Edits to a nanobody directed at an Amycolatopsis ASCH domain-containing protein

The target was an ASCH domain-containing protein from an unclassified Amycolatopsis, with the sequence: MAALLLADQPVLALTVRPPWSQFLAAGIKRVENRTWEPPRGWRGRLVIHAGVRLDYRGFWFGARLGYRVDEDEVARGEYLAVADLADVHRPGPDCVADCAGWGEADCFHWVLSGTRRITSVEGRGRQKLFVPPPDVRELALAA

The starting nanobody, numbered sequentially and not by an antibody scheme, was: QVQLQESGGGLVQPGGSLRLSCAASGTTNILDNMGWYRQAPGKERELVASIRYNGRAKYAESVEGRFTISRDNVKNTLYLQMNSLKPEDTAMYYCRDQLTNSWGQGTQVTVSS

The predicted pose of the binder on its target:
Amino acid sequence: MAALLLADQPVLALTVRPPWSQFLAAGIKRVENRTWEPPRGWRGRLVIHAGVRLDYRGFWFGARLGYRVDEDEVARGEYLAVADLADVHRPGPDCVADCAGWGEADCFHWVLSGTRRITSVEGRGRQKLFVPPPDVRELALAA
Amino acid sequence: QVQLQESGGGLVQPGGSLRLSCAASGTTNILDNMGWYRQAPGKERELVASIRYNGRAKYAESVEGRFTISRDNVKNTLYLQMNSLKPEDTAMYYCRDQLTNSWGQGTQVTVSS
């Protein structure tokens, strides 16, 4: 059986801690911050997965921007949305307008576009980039 | 921004039914957790029901079994079907979008003999 290379996949998933996952799924957050970049420069459809652990800094950050998410109501352990990952860069001349509001100074900026909701699917996530479950992959391809 | 407009309130006898609607416009792709709240005179606004994009709903104990929240993600419309209405359900009913903390202007429901 041939090994499956992540860089060859049209769809990958990323687990994001709520409420950051909710902001991404809503399309108001279009820059994701990671200290790492996709393997072999992967670009494609990125499925947003809401992890189970909250990041309370995100609630405060969102509130400063006028957004509210009740921690008792936020999606957890759930695949929410798909976006197109077209650009990854470090802070600098490649930054776009969304980087000023959402980008962090010591991270790669993953720039997302075309975010749309999918039928939500409960499930566990993984660290880093991973191949989503087949039903989620089909939803992401159809989106 | 998101604009919310409620409708469907009115005067009804005890035991009657009403269906509230909340039409959302503007940036509607942000609509996930939405809810109906109510406020009776002299009381604080309270959650009646909420529903997520995936259809999962929660209800206040006082309305469970009598009220049904639903949503149409194509029309961006939130509904509240209220059956077996009681005088204690009399209140101004508000639609809310959680993410933006946007509220409609409300629709009055009055239940009296």

All structures and binding outcomes described here were predicted by computation, and none was measured experimentally.

1. The first design made the edit I30T in the binder's CDR1, where isoleucine had rested against A26 in a target helix. Carrying I30T, the binder was predicted to attach more firmly, and this design became the parent for further edits. The threonine only grazed target A26 and I28, so the contacts did not explain the gain, although a smaller, more polar residue may have suited a partly exposed position.

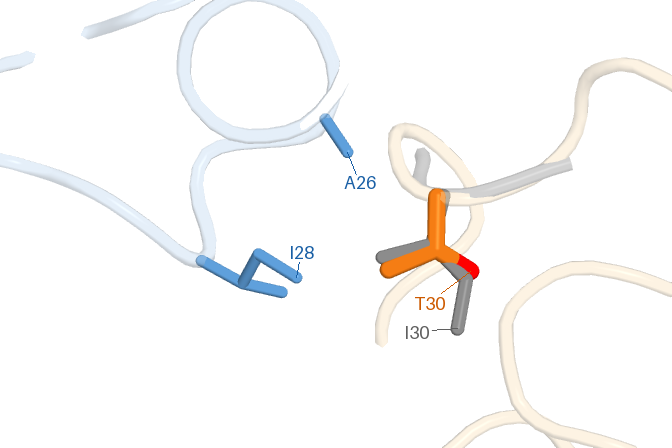
I30T beside target A26 and I28, with the old side chain in gray, the new one in orange and target residues in blue. Each close-up shows one of several predicted models, with close polar atoms joined by dashes; the text goes by what most predictions agree on, which may be fewer bonds.

2. N101W replaced a CDR3 asparagine that lay against target R68. The edit rendered the modelled binder far less sticky, and it was discarded. Tryptophan still met R68, but binder K58 lost its salt bridge to target E73, and binder Q98 its hydrogen bond to the backbone of target D70. The bulky ring may have shifted the binder's seating.

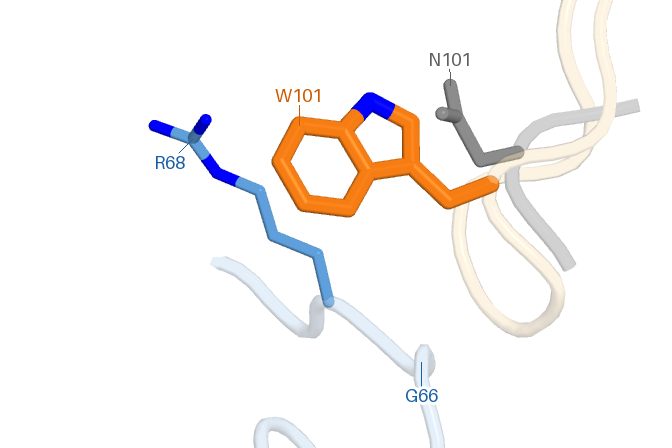
N101W with target G66 and R68.

3. R52L altered a CDR2 arginine that formed a salt bridge with target E78 and a hydrogen bond to the backbone of target E73. The variant's predicted affinity was far below that of the parent, which was retained. No reliable bound arrangement emerged, leaving the cause uncertain. Branched leucine may have given up the polar bonds without fitting well enough to compensate.

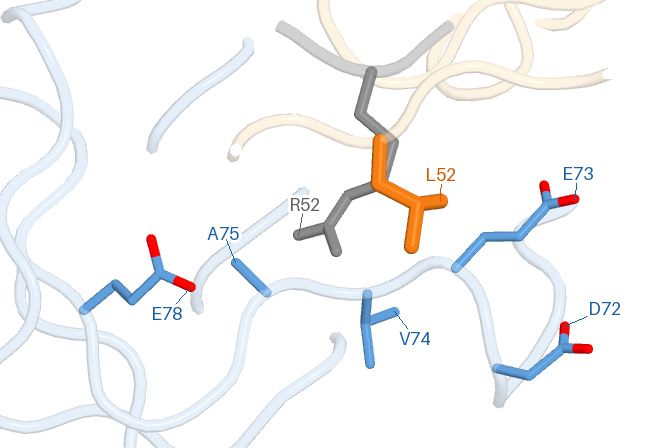
R52L with target D72, E73, V74, A75 and E78.

4. Y53L exchanged the CDR2 tyrosine lying against target R117 for leucine. Following this edit, the complex showed severely impaired binding in the prediction, and the parent stood. Leucine also contacted R117, and binder R56 gained a salt bridge to target E78, but binder D32 no longer packed against target Q22. An aromatic ring probably suited arginine's flat, charged group better than an aliphatic side chain did.

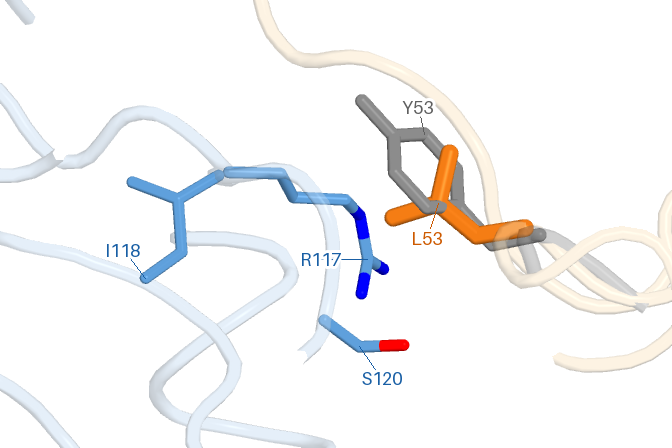
Y53L with target R117, I118 and S120.

5. Y53D put a negative charge in place of the same tyrosine beside target R117. With aspartate there, the binder was expected to hold less firmly, and the edit was dropped. D53 formed a salt bridge with R117 and a hydrogen bond to target S120, but binder R52 and R96 now sat near target R117 and R68, respectively. Repulsion between these arginines, together with loss of the ring, may have outweighed the new bonds.

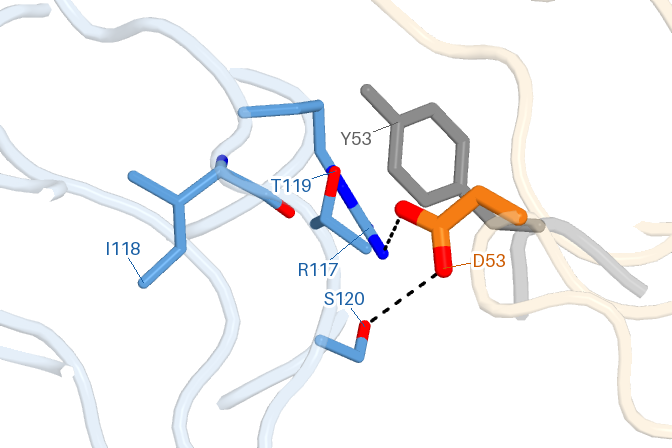
Y53D with target R117, I118, T119 and S120.

6. R96S shortened a CDR3 arginine that, in the parent, only brushed target R68. The edit made the binder stickier in the model, and this design became the parent. Serine had no consistent contact with the target, while binder N101 gained a hydrogen bond to R68. Removing a positive charge near the target's arginine plausibly relieved repulsion.

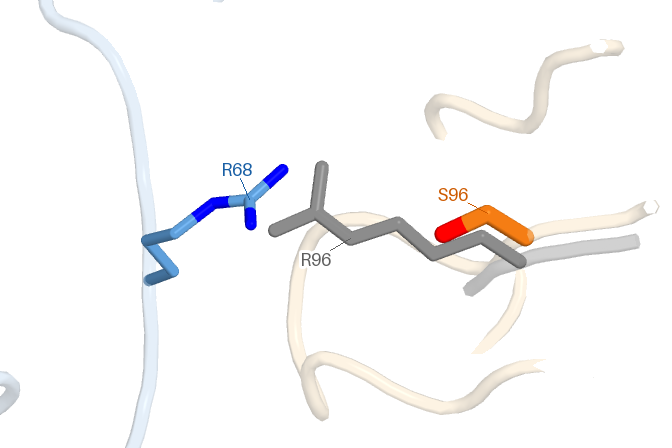
R96S with target R68.

7. N33V changed a CDR1 asparagine that made only faint contact with E73 in a target loop. The variant's computed affinity exceeded the parent's, and the edit was carried forward. Valine sat against E73, which also gained hydrogen bonds from binder S50 and Q98, although binder R52 left target A75 and binder N101 lost its bond to target R68. Valine may have braced the glutamate's carbon chain, positioning its charged end for those partners.

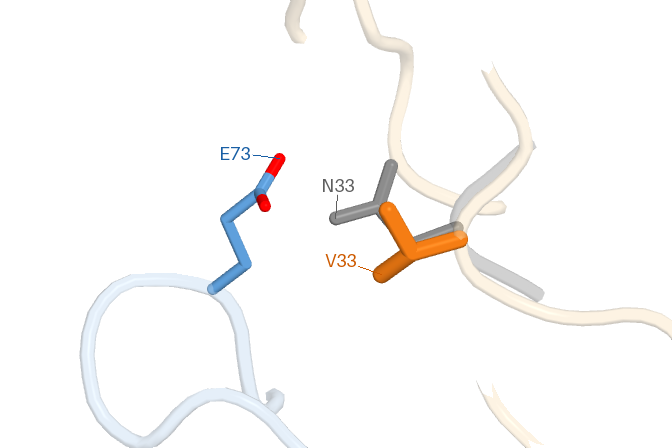
N33V with target E73.

8. R56K substituted lysine for the CDR2 arginine paired with target E122. Following the edit, predicted binding was essentially unchanged, and the parent was kept. Lysine formed the same salt bridge, suggesting that either positive side chain could serve.

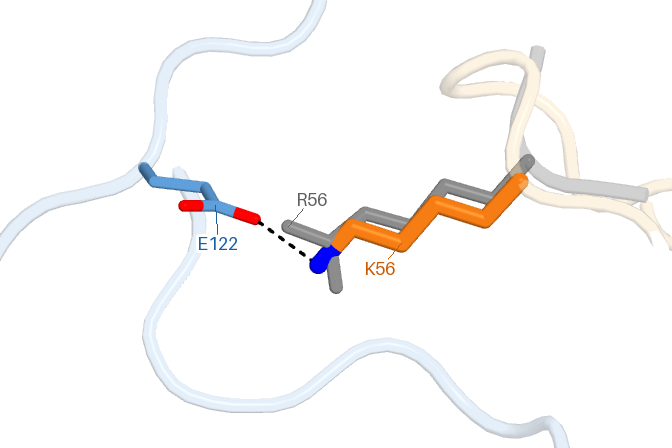
R56K with target E122.

9. D32G removed a CDR1 side chain that packed against and hydrogen-bonded to target Q22 while forming a salt bridge with target R117. Carrying glycine, the binder was predicted to attach far less firmly, and the edit was rejected. G32 scarcely reached Q22, and binder T28 and N29 settled against target I28 and A26. These adjustments apparently could not replace the aspartate's bonds, and glycine may also have loosened the loop.

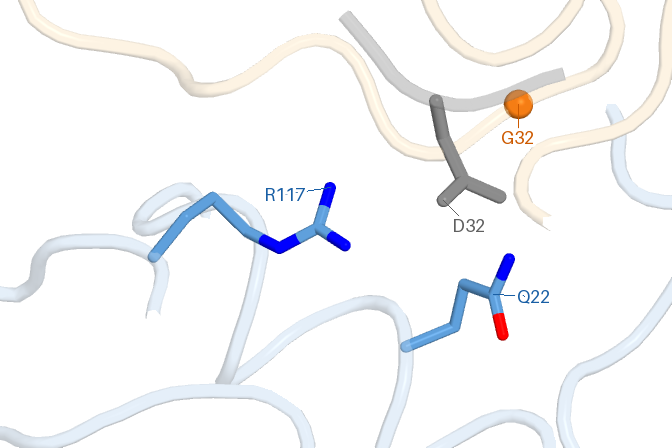
D32G with target Q22 and R117.

10. S50Y enlarged a CDR2 serine that donated a hydrogen bond to target E73. The edit left the modelled binder less sticky and was not adopted. Tyrosine kept a hydrogen bond to E73 and added packing, but binder K58 lost its salt bridge there, and binder N54 its packing against target E78. The ring probably crowded the groups surrounding E73.

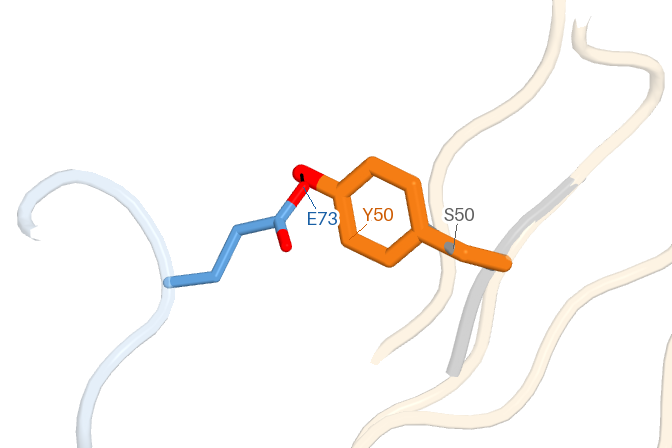
S50Y with target E73.

11. V33T swapped a methyl group for a hydroxyl in the CDR1 valine resting on target E73. Predicted affinity was lower than the parent's, so valine stayed. Threonine hardly touched E73, which lost its salt bridge with binder K58 and its hydrogen bond with binder Q98. Since the two side chains are similar in shape, and asparagine had also fared worse than valine, the position appeared to favor a nonpolar surface.

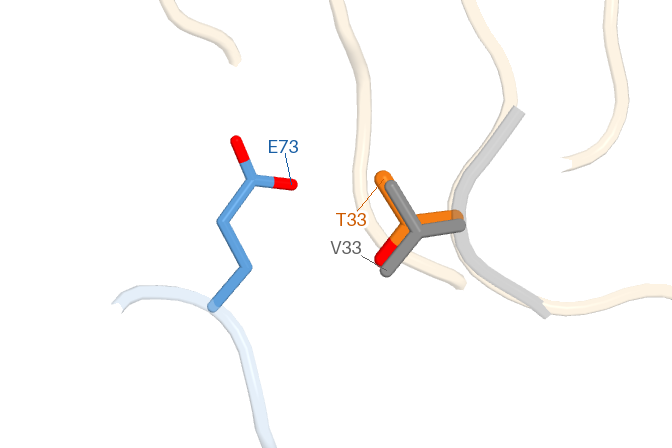
V33T with target E73.

12. N101D introduced a negative charge where the CDR3 asparagine now only skimmed target R68. After this edit, the complex showed about the same computed binding, and the parent remained. Aspartate packed against R68 and formed a salt bridge with it. The cost of drawing charged groups out of water may have cancelled their attraction.

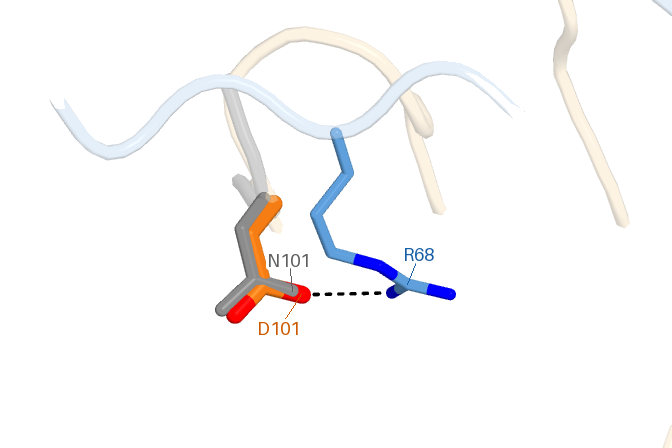
N101D with target R68.

13. L99F enlarged the CDR3 leucine that nestled against target F23 and Y67 and shared a backbone hydrogen bond with target R68. Carrying phenylalanine, the binder was expected to attach about as firmly, and leucine was retained. F99 kept those contacts and also reached target Q22, A26, I28 and V69. However, binder D32 lost its salt bridge to target R117, and binder S50 and Q98 their bonds to target E73, possibly offsetting the broader packing.

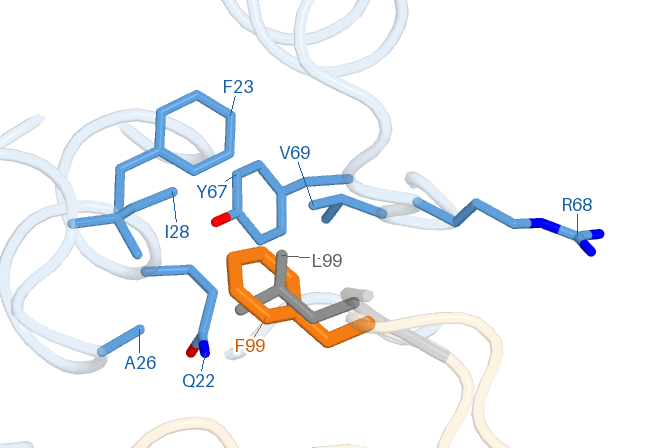
L99F with target Q22, F23, A26, I28, Y67, R68 and V69.

14. Q98Y replaced a CDR3 glutamine that lay against target R68 and D70 and hydrogen-bonded to target E73 and the D70 backbone. The edit made the binder neither noticeably more nor less sticky in the prediction, and it was set aside. Tyrosine kept the packing without the hydrogen bonds, suggesting that these were dispensable or compensated. Elsewhere, binder K58 gained a salt bridge to target D72 as binder R52 lost its own to target E78.

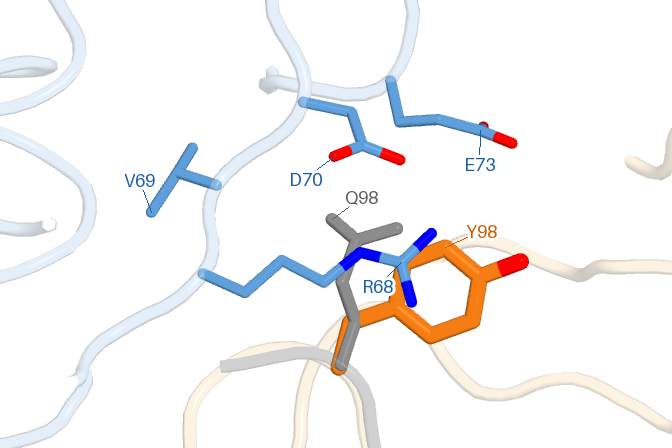
Q98Y with target R68, V69, D70 and E73.

15. N29Q lengthened a CDR1 asparagine that hydrogen-bonded to the backbone of target A26. The variant's predicted affinity fell far below the parent's, and it was discarded. Glutamine lay against target I28 instead, while binder T30 met target R117. The longer side chain may have displaced the loop, although the contacts did not clearly account for so large a loss.

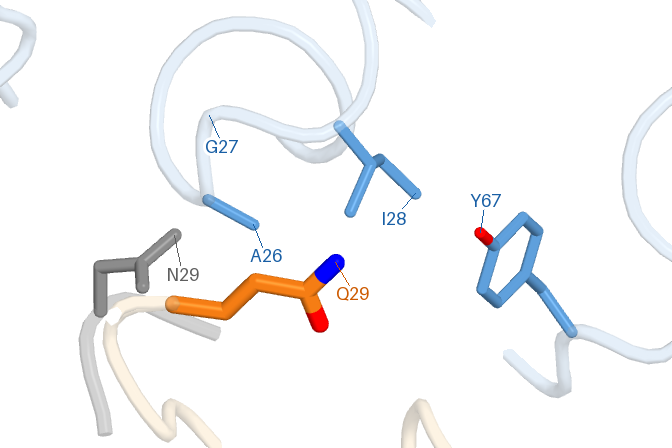
N29Q with target A26, G27, I28 and Y67.

16. R52M+N101Q changed both the CDR2 arginine paired with target E78 and the CDR3 asparagine that grazed target R68. Following these edits, the complex showed improved predicted binding, and the design became the parent. M52 lay along target E73, V74 and A75, and Q101 against R68. Among other shifts, the backbone of binder L31 bonded to target R117 and binder K58 paired with target D72, while binder N29 lost its bond to target A26. Neither edit could be credited alone. Flexible, unbranched methionine may have fitted where leucine, in an earlier parent, had not, and the salt bridge to E78 was evidently not essential here.

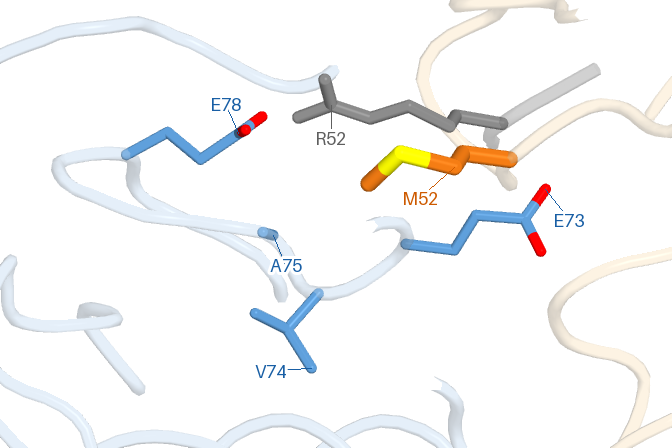
R52M with target E73, V74, A75 and E78.

17. Y53N placed a small amide where the CDR2 tyrosine met target R117. Carrying Y53N, the binder was predicted to attach less firmly, and tyrosine was kept. Asparagine still contacted R117, but CDR1 rearranged its contacts: binder L31 lost its backbone bond to R117, while binder N29 bonded to the target backbone at A25 and R117. As with leucine and aspartate, the missing aromatic ring was a likely cause.

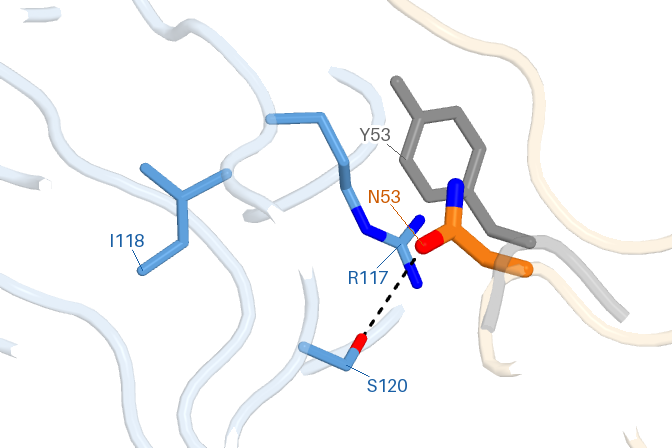
Y53N with target R117, I118 and S120.

18. S50P put proline in place of the CDR2 serine bonded to target E73. The edit rendered the modelled binder less sticky, and the parent stood. Proline touched E73 but could not donate a hydrogen bond, and binder K58 lost its packing there and its salt bridge to target D72. Together with S50Y, this suggested that the position needed a hydrogen-bond donor small enough to leave K58 undisturbed.

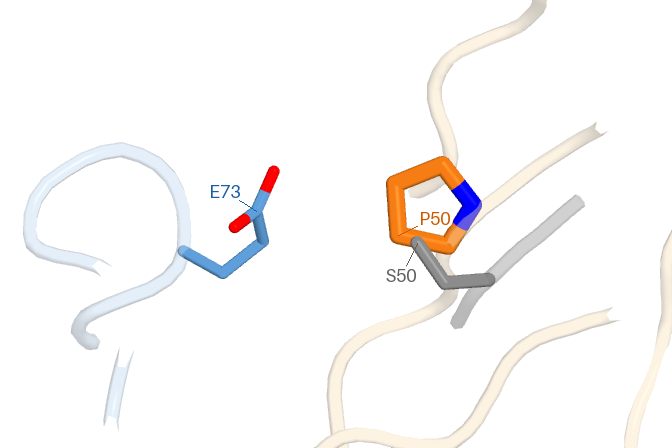
S50P with target E73.

The best design overall was design 16, which carried I30T+N33V+R52M+R96S+N101Q and was predicted to bind far better than the starting nanobody, with a confidently modelled interface. Its sequence was: QVQLQESGGGLVQPGGSLRLSCAASGTTNTLDVMGWYRQAPGKERELVASIMYNGRAKYAESVEGRFTISRDNVKNTLYLQMNSLKPEDTAMYYCSDQLTQSWGQGTQVTVSS

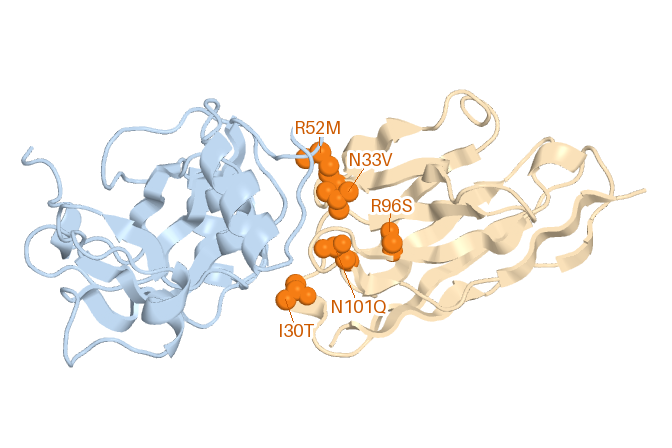
The final complex, with the target in pale blue, the binder in pale orange and side chains that differ from the start as orange spheres.

The predictions favored a binder that engaged three parts of this target. Around target Q22 and R117, they favored aspartate at binder position 32 and aromatic tyrosine at 53, with asparagine at 29 and threonine at 30 nearby. Along the target loop from D72 to A75, they favored nonpolar valine at binder position 33 and a small hydrogen-bonding serine at 50, with binder K58 pairing with the acidic residues. Methionine at 52 packed along this loop, though it was tested only together with glutamine at 101. Against target F23, I28 and Y67, binder position 99 supplied a hydrophobic side chain, with leucine and phenylalanine serving about equally, while serine was preferred to arginine at binder position 96 near target R68.

The predictions argued against lengthening binder residue 29, removing the side chain at 32, making 33 polar or giving up the ring at 53. They also disfavored tyrosine or proline at 50, leucine at 52 and tryptophan at 101. An added salt bridge or broader packing was not enough in itself to improve predicted binding.